The target was a STAS domain-containing protein.

Target sequence: MVQYLNQQLVVSGKIDFENAEQQYQAGLAIIKKQQSFPLVVDLTELEHGSTLALAVLVQWLRETPKNTGLHFKNVPEKMLKIIQACHLQDDLQMI

Starting nanobody, numbered sequentially along the chain: EVQLVESGGGVVQPGGSLRLSCVASRIDLGSEVSAWYRQTPGNQRDWLATILEFGITIYADSVKGRFTVSRDNAKNTVYLQMNSLRPEDTALYYCRDIDYDYWGQGTLVTVSS

Backbone model:
Amino acid sequence: MVQYLNQQLVVSGKIDFENAEQQYQAGLAIIKKQQSFPLVVDLTELEHGSTLALAVLVQWLRETPKNTGLHFKNVPEKMLKIIQACHLQDDLQMI
Amino acid sequence: EVQLVESGGGVVQPGGSLRLSCVASRIDLGSEVSAWYRQTPGNQRDWLATILEFGITIYADSVKGRFTVSRDNAKNTVYLQMNSLRPEDTALYYCRDIDYDYWGQGTLVTVSS
């Protein structure tokens, strides 16, 4: 599930092949309404940090200002390992 | 068992082009993350490019603009299109499945006059 709560983009549950497009579009709609950046993306409740979930995050990132668009907080440990293996650690601003 | 097989390597003159292929068996590359690496003798493997789901691509600075990674799901194949090749691109090229951490055996590219 993707929601705008407390001025943050909150991601909860899992992202899979059946829901990935819907989740992407929901987050994109929130991003497009933003008046200023950065927007914090809260991953605390994200289940299973997968490469598919990471692909959705990167798609959102590329729709925002470079280096100052999205900041990701509470990145799951498994997703950190995937980020490193995909060589995305310099692209994703993690807080 | 899962196997990745690279092909398309060979000898090419500076400025030339090659397209490498990585064909998978027993996994569907369309639902996987794939990457290309290269290695020269006595050195560690250098990352070149990654392709994620939805066709999202990331490139190392050393090859950005010259190399293009792509995927053809119908053929279960990931490609590396290499343009404007230079002698320093001479290496053994590997594909890797990131999700399961499988590697191919490599295909040799030699860029020489």

All structures and outcomes below were computed, and none was checked by experiment.

## Design 1: T50→D

The first mutation replaced binder T50, a CDR2 residue that rested against target C86. The design was predicted to bind far worse than the baseline, the starting nanobody, and was dropped. No reliable pose emerged, possibly because a carboxylate is costly to bury beside a largely nonpolar cysteine.

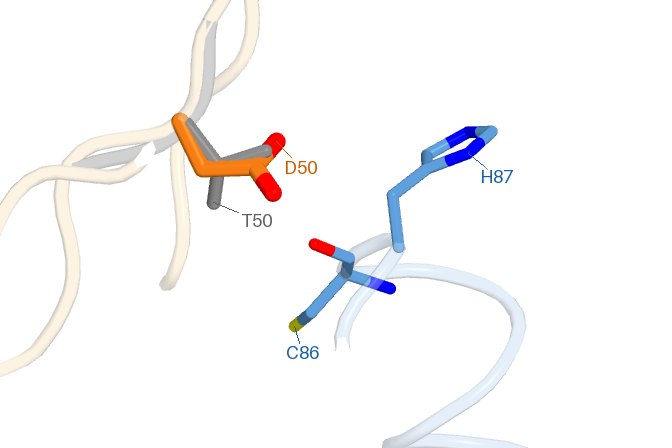
T50→D overlaid on the baseline pose near target C86 and H87, with the old side chain gray, the new one orange and target residues blue. Each close-up shows one of several predicted models, with close polar atoms joined by dashes; the text goes by what most predictions agree on, which may be fewer bonds.

## Design 2: S31→D

In CDR1, binder S31 lay against the ring of target F17. Aspartate left predicted binding essentially unchanged and was not kept. D31 touched the same ring, suggesting a position exposed enough to accommodate a charge.

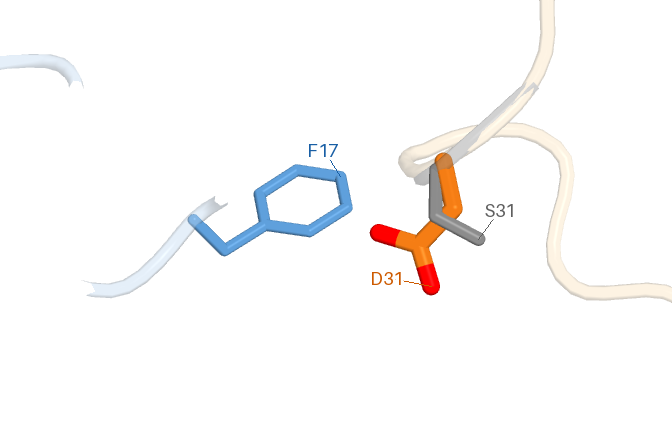
S31→D beside target F17.

## Design 3: I56→R

Binder I56, in CDR2, covered target A55, V58 and Q59 along a helix. Arginine came out level in the prediction, so the baseline stood. The pose shifted, and R56 lay against target L52 and A55. Binder Y37 gained a hydrogen bond to the backbone of target A85, while binder S31, E53 and F54 each lost a contact. Gains and losses may have cancelled.

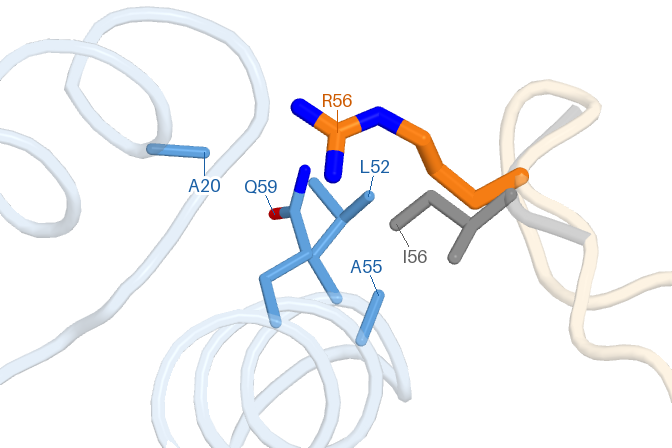
I56→R with target A20, L52, A55 and Q59, the old binder overlaid on the new pose.

## Design 4: L52→T

This mutation put threonine in place of binder L52, which sat against target A55 from CDR2. The design fell far behind in the prediction and was discarded. It could not be placed on the target with confidence. Threonine is shorter, polar and branched close to the backbone, and probably could not fill leucine's space.

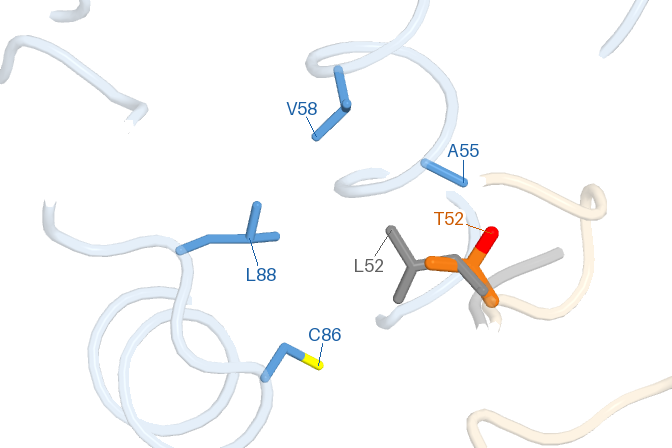
L52→T overlaid on the baseline pose, with target A55, V58, C86 and L88.

## Design 5: I56→D

Aspartate replaced binder I56 over target A55, V58 and Q59. The result was predicted to bind much worse, and isoleucine stayed. No dependable pose was found. Unlike arginine, aspartate has no long hydrocarbon stem, so it likely brought charge to this mostly nonpolar patch with little packing in return.

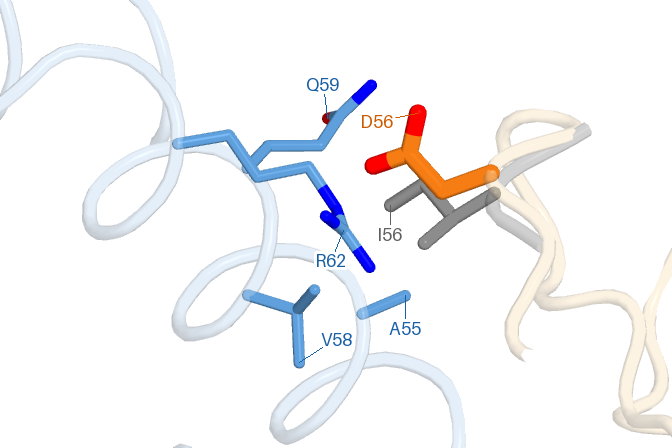
I56→D with target A55, V58, Q59 and R62.

## Design 6: S31→Y

Binder S31, the neighbor of target F17, became tyrosine. The prediction hardly moved, and the baseline was retained. Y31 still contacted F17, but pairing two aromatic rings brought no evident benefit.

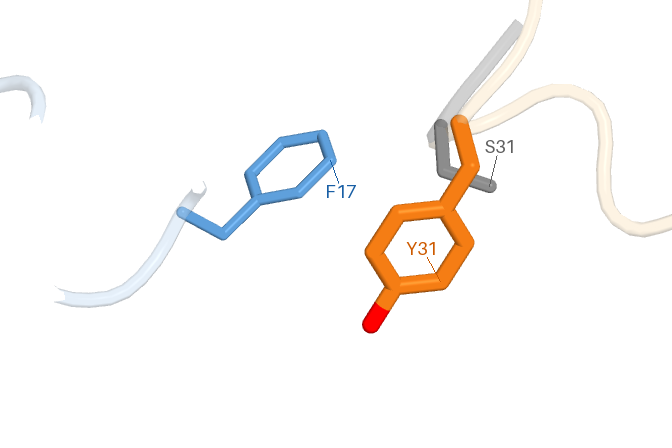
S31→Y next to target F17.

## Design 7: D99→E

In CDR3, binder D99 only grazed target T51. With glutamate, the design was predicted to bind better and became the baseline. E99 also just brushed T51, so the contacts did not explain the gain, although the extra methylene gives the carboxylate more reach.

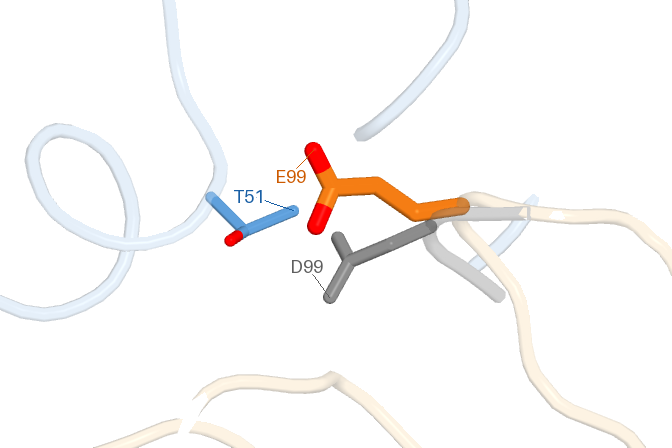
D99→E near target T51.

## Design 8: E99→Y

Tyrosine was then substituted for binder E99, at the fringe of target T51. This design came out far behind in the prediction, and E99 remained. Y99 leaned on target K78 instead. The bulky, rigid ring may have fitted poorly beside T51, and the loss of negative charge may also have mattered.

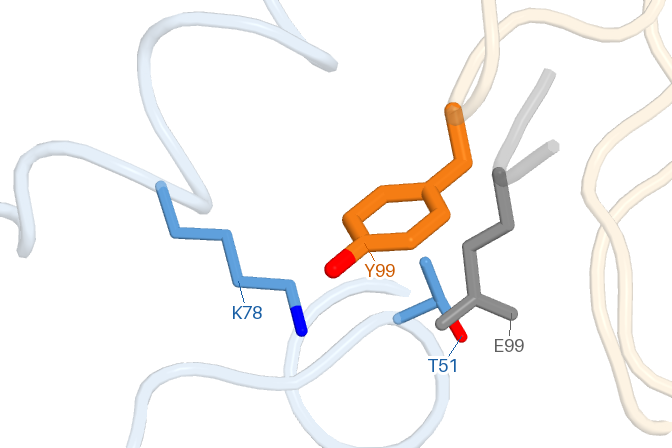
E99→Y with target T51 and K78.

## Design 9: E32→S

Binder E32, in CDR1, had no consistent contact with the target. Changing it to serine made no appreciable difference to predicted binding, and the mutation was set aside. S32 came only marginally into contact with target T51, consistent with a peripheral position.

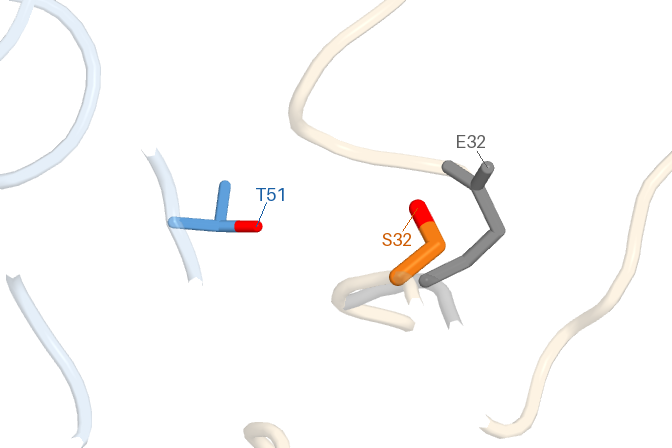
E32→S near target T51.

## Design 10: V33→I + E53→L + E99→D

Binder V33, in CDR1, rested on target T51, which binder E99 grazed. Binder E53, in CDR2, hydrogen-bonded to T51 and lay against both it and target L52. Together, the three mutations were predicted to bind worse and were not adopted.

I33 touched target T51 and C86, and binder L52 reached target V58. L53 kept only target L52, having no polar group for the hydrogen bond, while D99 stayed marginal. Returning to aspartate undid the gain of design 7 and plausibly contributed, but the effects could not be separated.

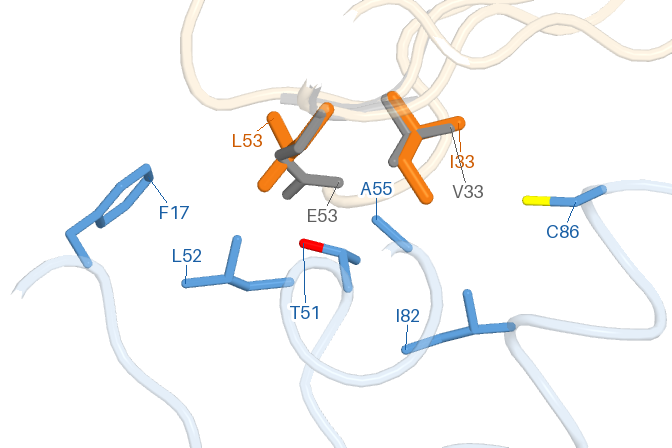
V33→I and E53→L with target F17, T51, L52, A55, I82 and C86.

## Design 11: V33→H + I56→Q + E99→Q

These mutations replaced binder V33 and E99, both by target T51, and binder I56, on target A55, V58 and Q59. The combination came out behind in the prediction, leaving the baseline in place.

H33 contacted target C86 instead of T51. Q56 hydrogen-bonded to the backbone of target A55 and touched V58 and R62, and Q99 hydrogen-bonded to T51. However, binder E53 lost its hold on T51, and binder L52 traded target A55 for V58 and C86. The new hydrogen bonds apparently did not offset the other changes, though no single mutation could be blamed.

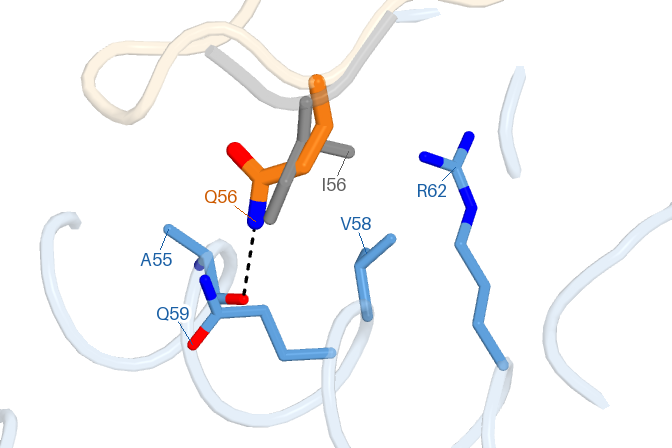
I56→Q with target A55, V58, Q59 and R62.

## Design 12: I56→T

Threonine was tried at binder I56, which still spanned target A55, V58 and Q59. It was predicted to bind worse and was rejected. T56 only skimmed target V58, Q59 and R62. It shares isoleucine's branching but probably offered too little nonpolar surface to cover the helix.

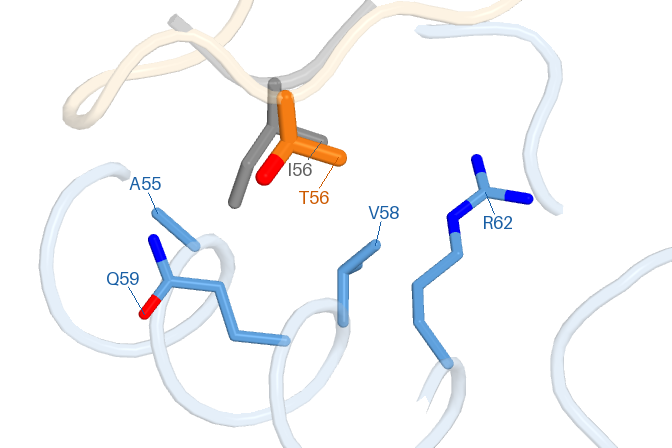
I56→T with target A55, V58, Q59 and R62.

## Design 13: V33→A

Binder V33, against target T51, was trimmed to alanine. The design came out ahead in the prediction and was carried forward. A33 kept the contact, and binder E99 now hydrogen-bonded to T51. Binder E53 gained a hydrogen bond to the backbone of target L52, and binder I98 met target C86. Removing two methyl groups may have let the surrounding loops settle closer.

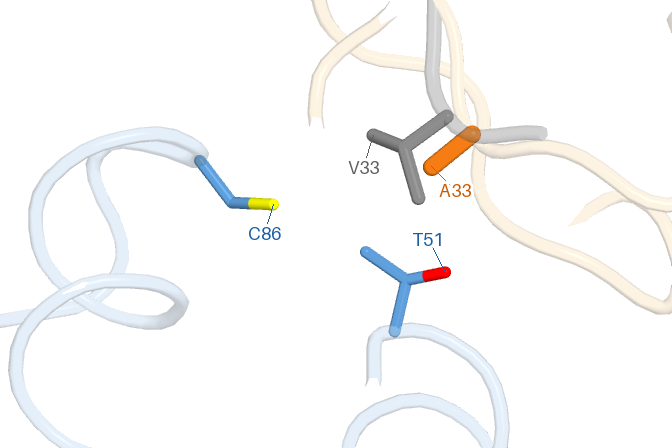
V33→A with target T51 and C86.

## Design 14: E53→Y

In this baseline, binder E53 touched target F17, T51 and L52, hydrogen-bonding to T51 and the L52 backbone. Tyrosine was predicted to bind better, giving a new baseline.

Y53 lay against target F17 and L52 without either hydrogen bond, and binder F54 moved from target L52 to Y24 and V56. Hydrogen bonds from binder T50 to the target C86 backbone and from the binder T57 backbone to target R62 also disappeared. Aromatic packing on this hydrophobic patch appeared to outweigh those losses.

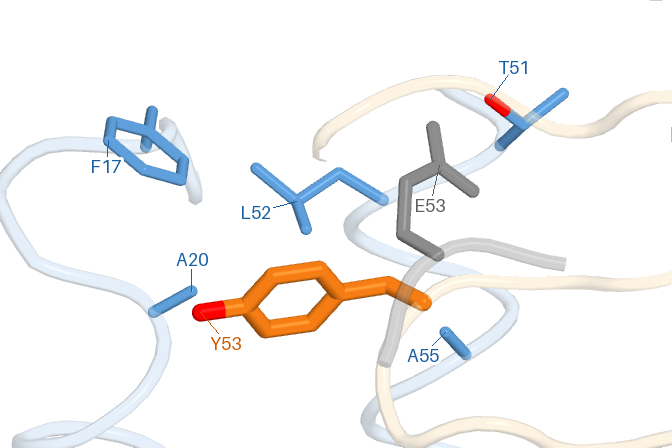
E53→Y with target F17, A20, T51, L52 and A55.

## Design 15: T50→A + Y53→W + T57→E

Three CDR2 residues changed: binder T50 on target C86, binder Y53 on target F17 and L52, and binder T57 at the edge of target R62. The prediction put this design behind the baseline, and all three mutations were dropped.

A50 had no stable contact, and E57 barely reached R62 despite its opposite charge. W53 spread over target A20, E21, L52 and V56. Binder L52 gained target L54, while binder I56 lost target Q59. Giving up the C86 contact or accommodating the larger ring could each have been costly.

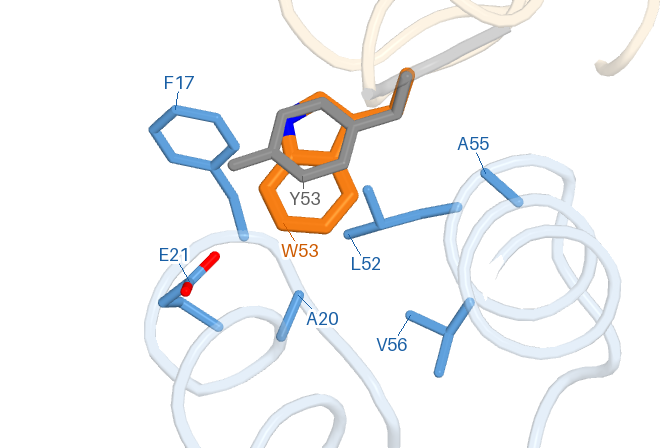
Y53→W with target F17, A20, E21, L52, A55 and V56.

## Design 16: L52→I

Binder L52, against target A55, was exchanged for its isomer. This design was predicted to bind far worse, so leucine was kept. I52 still touched A55, and binder I56 lost target Q59, a small change for so large a drop. Isoleucine and threonine both branch at the β-carbon, suggesting that shape mattered here beyond hydrophobicity.

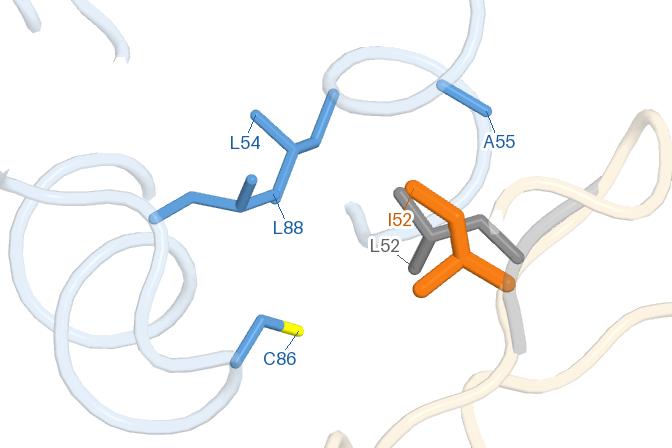
L52→I with target L54, A55, C86 and L88.

## Design 17: I58→T

Binder I58, in CDR2, leaned on L88 in a target loop. Threonine roughly tied with the baseline in the prediction and was not taken forward. T58 preserved the contact, so a smaller branched side chain seemed sufficient.

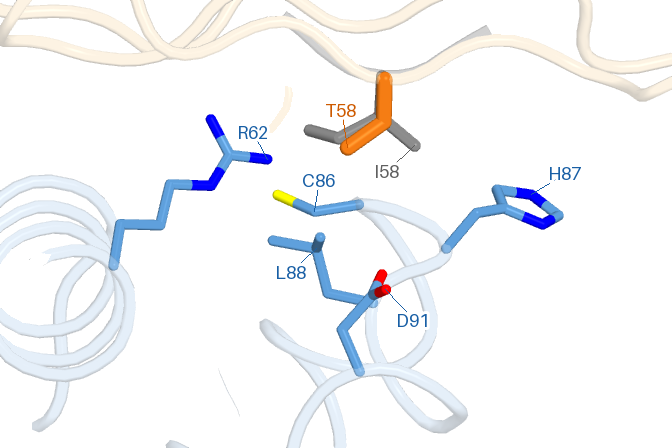
I58→T with target R62, C86, H87, L88 and D91.

## Design 18: D28→T + S31→Y + I58→V

Binder D28, in CDR1, made no lasting target contact, while binder S31 touched target F17 and binder I58 touched target L88. The triple mutant was predicted to bind better and became the baseline.

T28 remained away from the target, and Y31 and V58 kept their predecessors' partners. Binder T50 regained its hydrogen bond to the target C86 backbone, binder L52 added target L54 and L88, and binder Y53 lost target F17. CDR2 may have seated more snugly. S31→Y alone had been neutral in an earlier baseline, and no individual mutation could be credited.

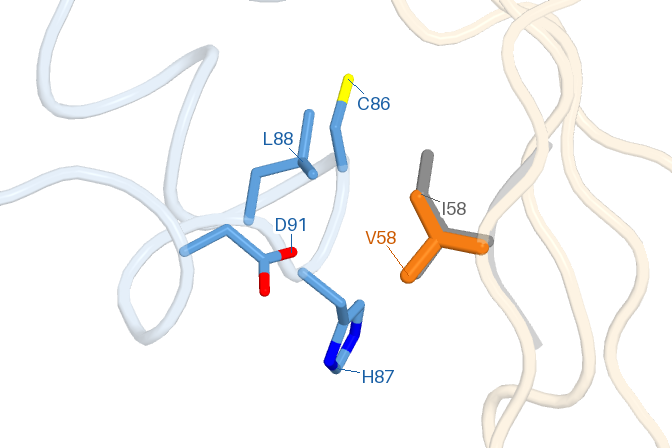
I58→V with target C86, H87, L88 and D91.

## Final design and target preferences

Design 18 was the best overall, carrying D28→T + S31→Y + V33→A + E53→Y + I58→V + D99→E. It was predicted to bind far better than the starting nanobody, with a confidently modelled interface.

Final sequence: EVQLVESGGGVVQPGGSLRLSCVASRITLGYEASAWYRQTPGNQRDWLATILYFGITVYADSVKGRFTVSRDNAKNTVYLQMNSLRPEDTALYYCRDIEYDYWGQGTLVTVSS

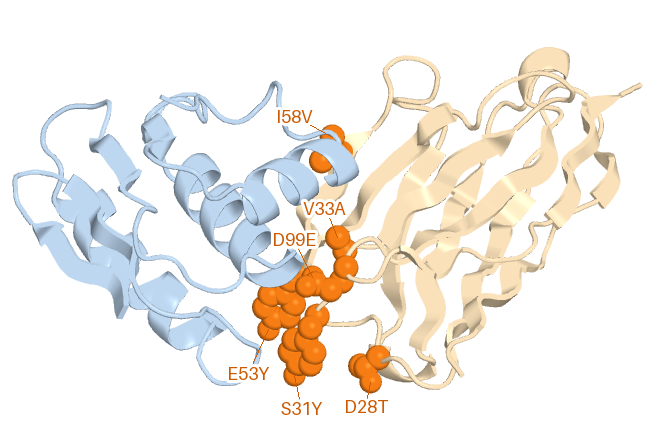
The final complex, with the target pale blue, the binder pale orange and the mutated side chains as orange spheres.

The predictions favored a largely hydrophobic CDR2 laid across the target helix that runs from T51 to R62. Leucine at binder position 52 contacted target L54, A55 and L88, and isoleucine at 56 covered target A55, V58, Q59 and R62. Tyrosine at binder 53 rested on target L52 and finally hydrogen-bonded to target E21. Binder F54, which was never varied, met target Y24, A55, V56 and Q59.

Around target T51, the predictions favored a small residue and a flexible polar one: alanine at binder 33, whose backbone hydrogen-bonded to T51, and glutamate at 99, which bonded to its side chain and backbone. Nearby, binder T50 and I98 held target C86, and framework W47 touched target H87. Binder positions 31, 32 and 58 tolerated the substitutions tried singly.

The predictions argued against aspartate at binder 50, β-branched residues at 52, short polar or acidic residues at 56, and tyrosine at 99.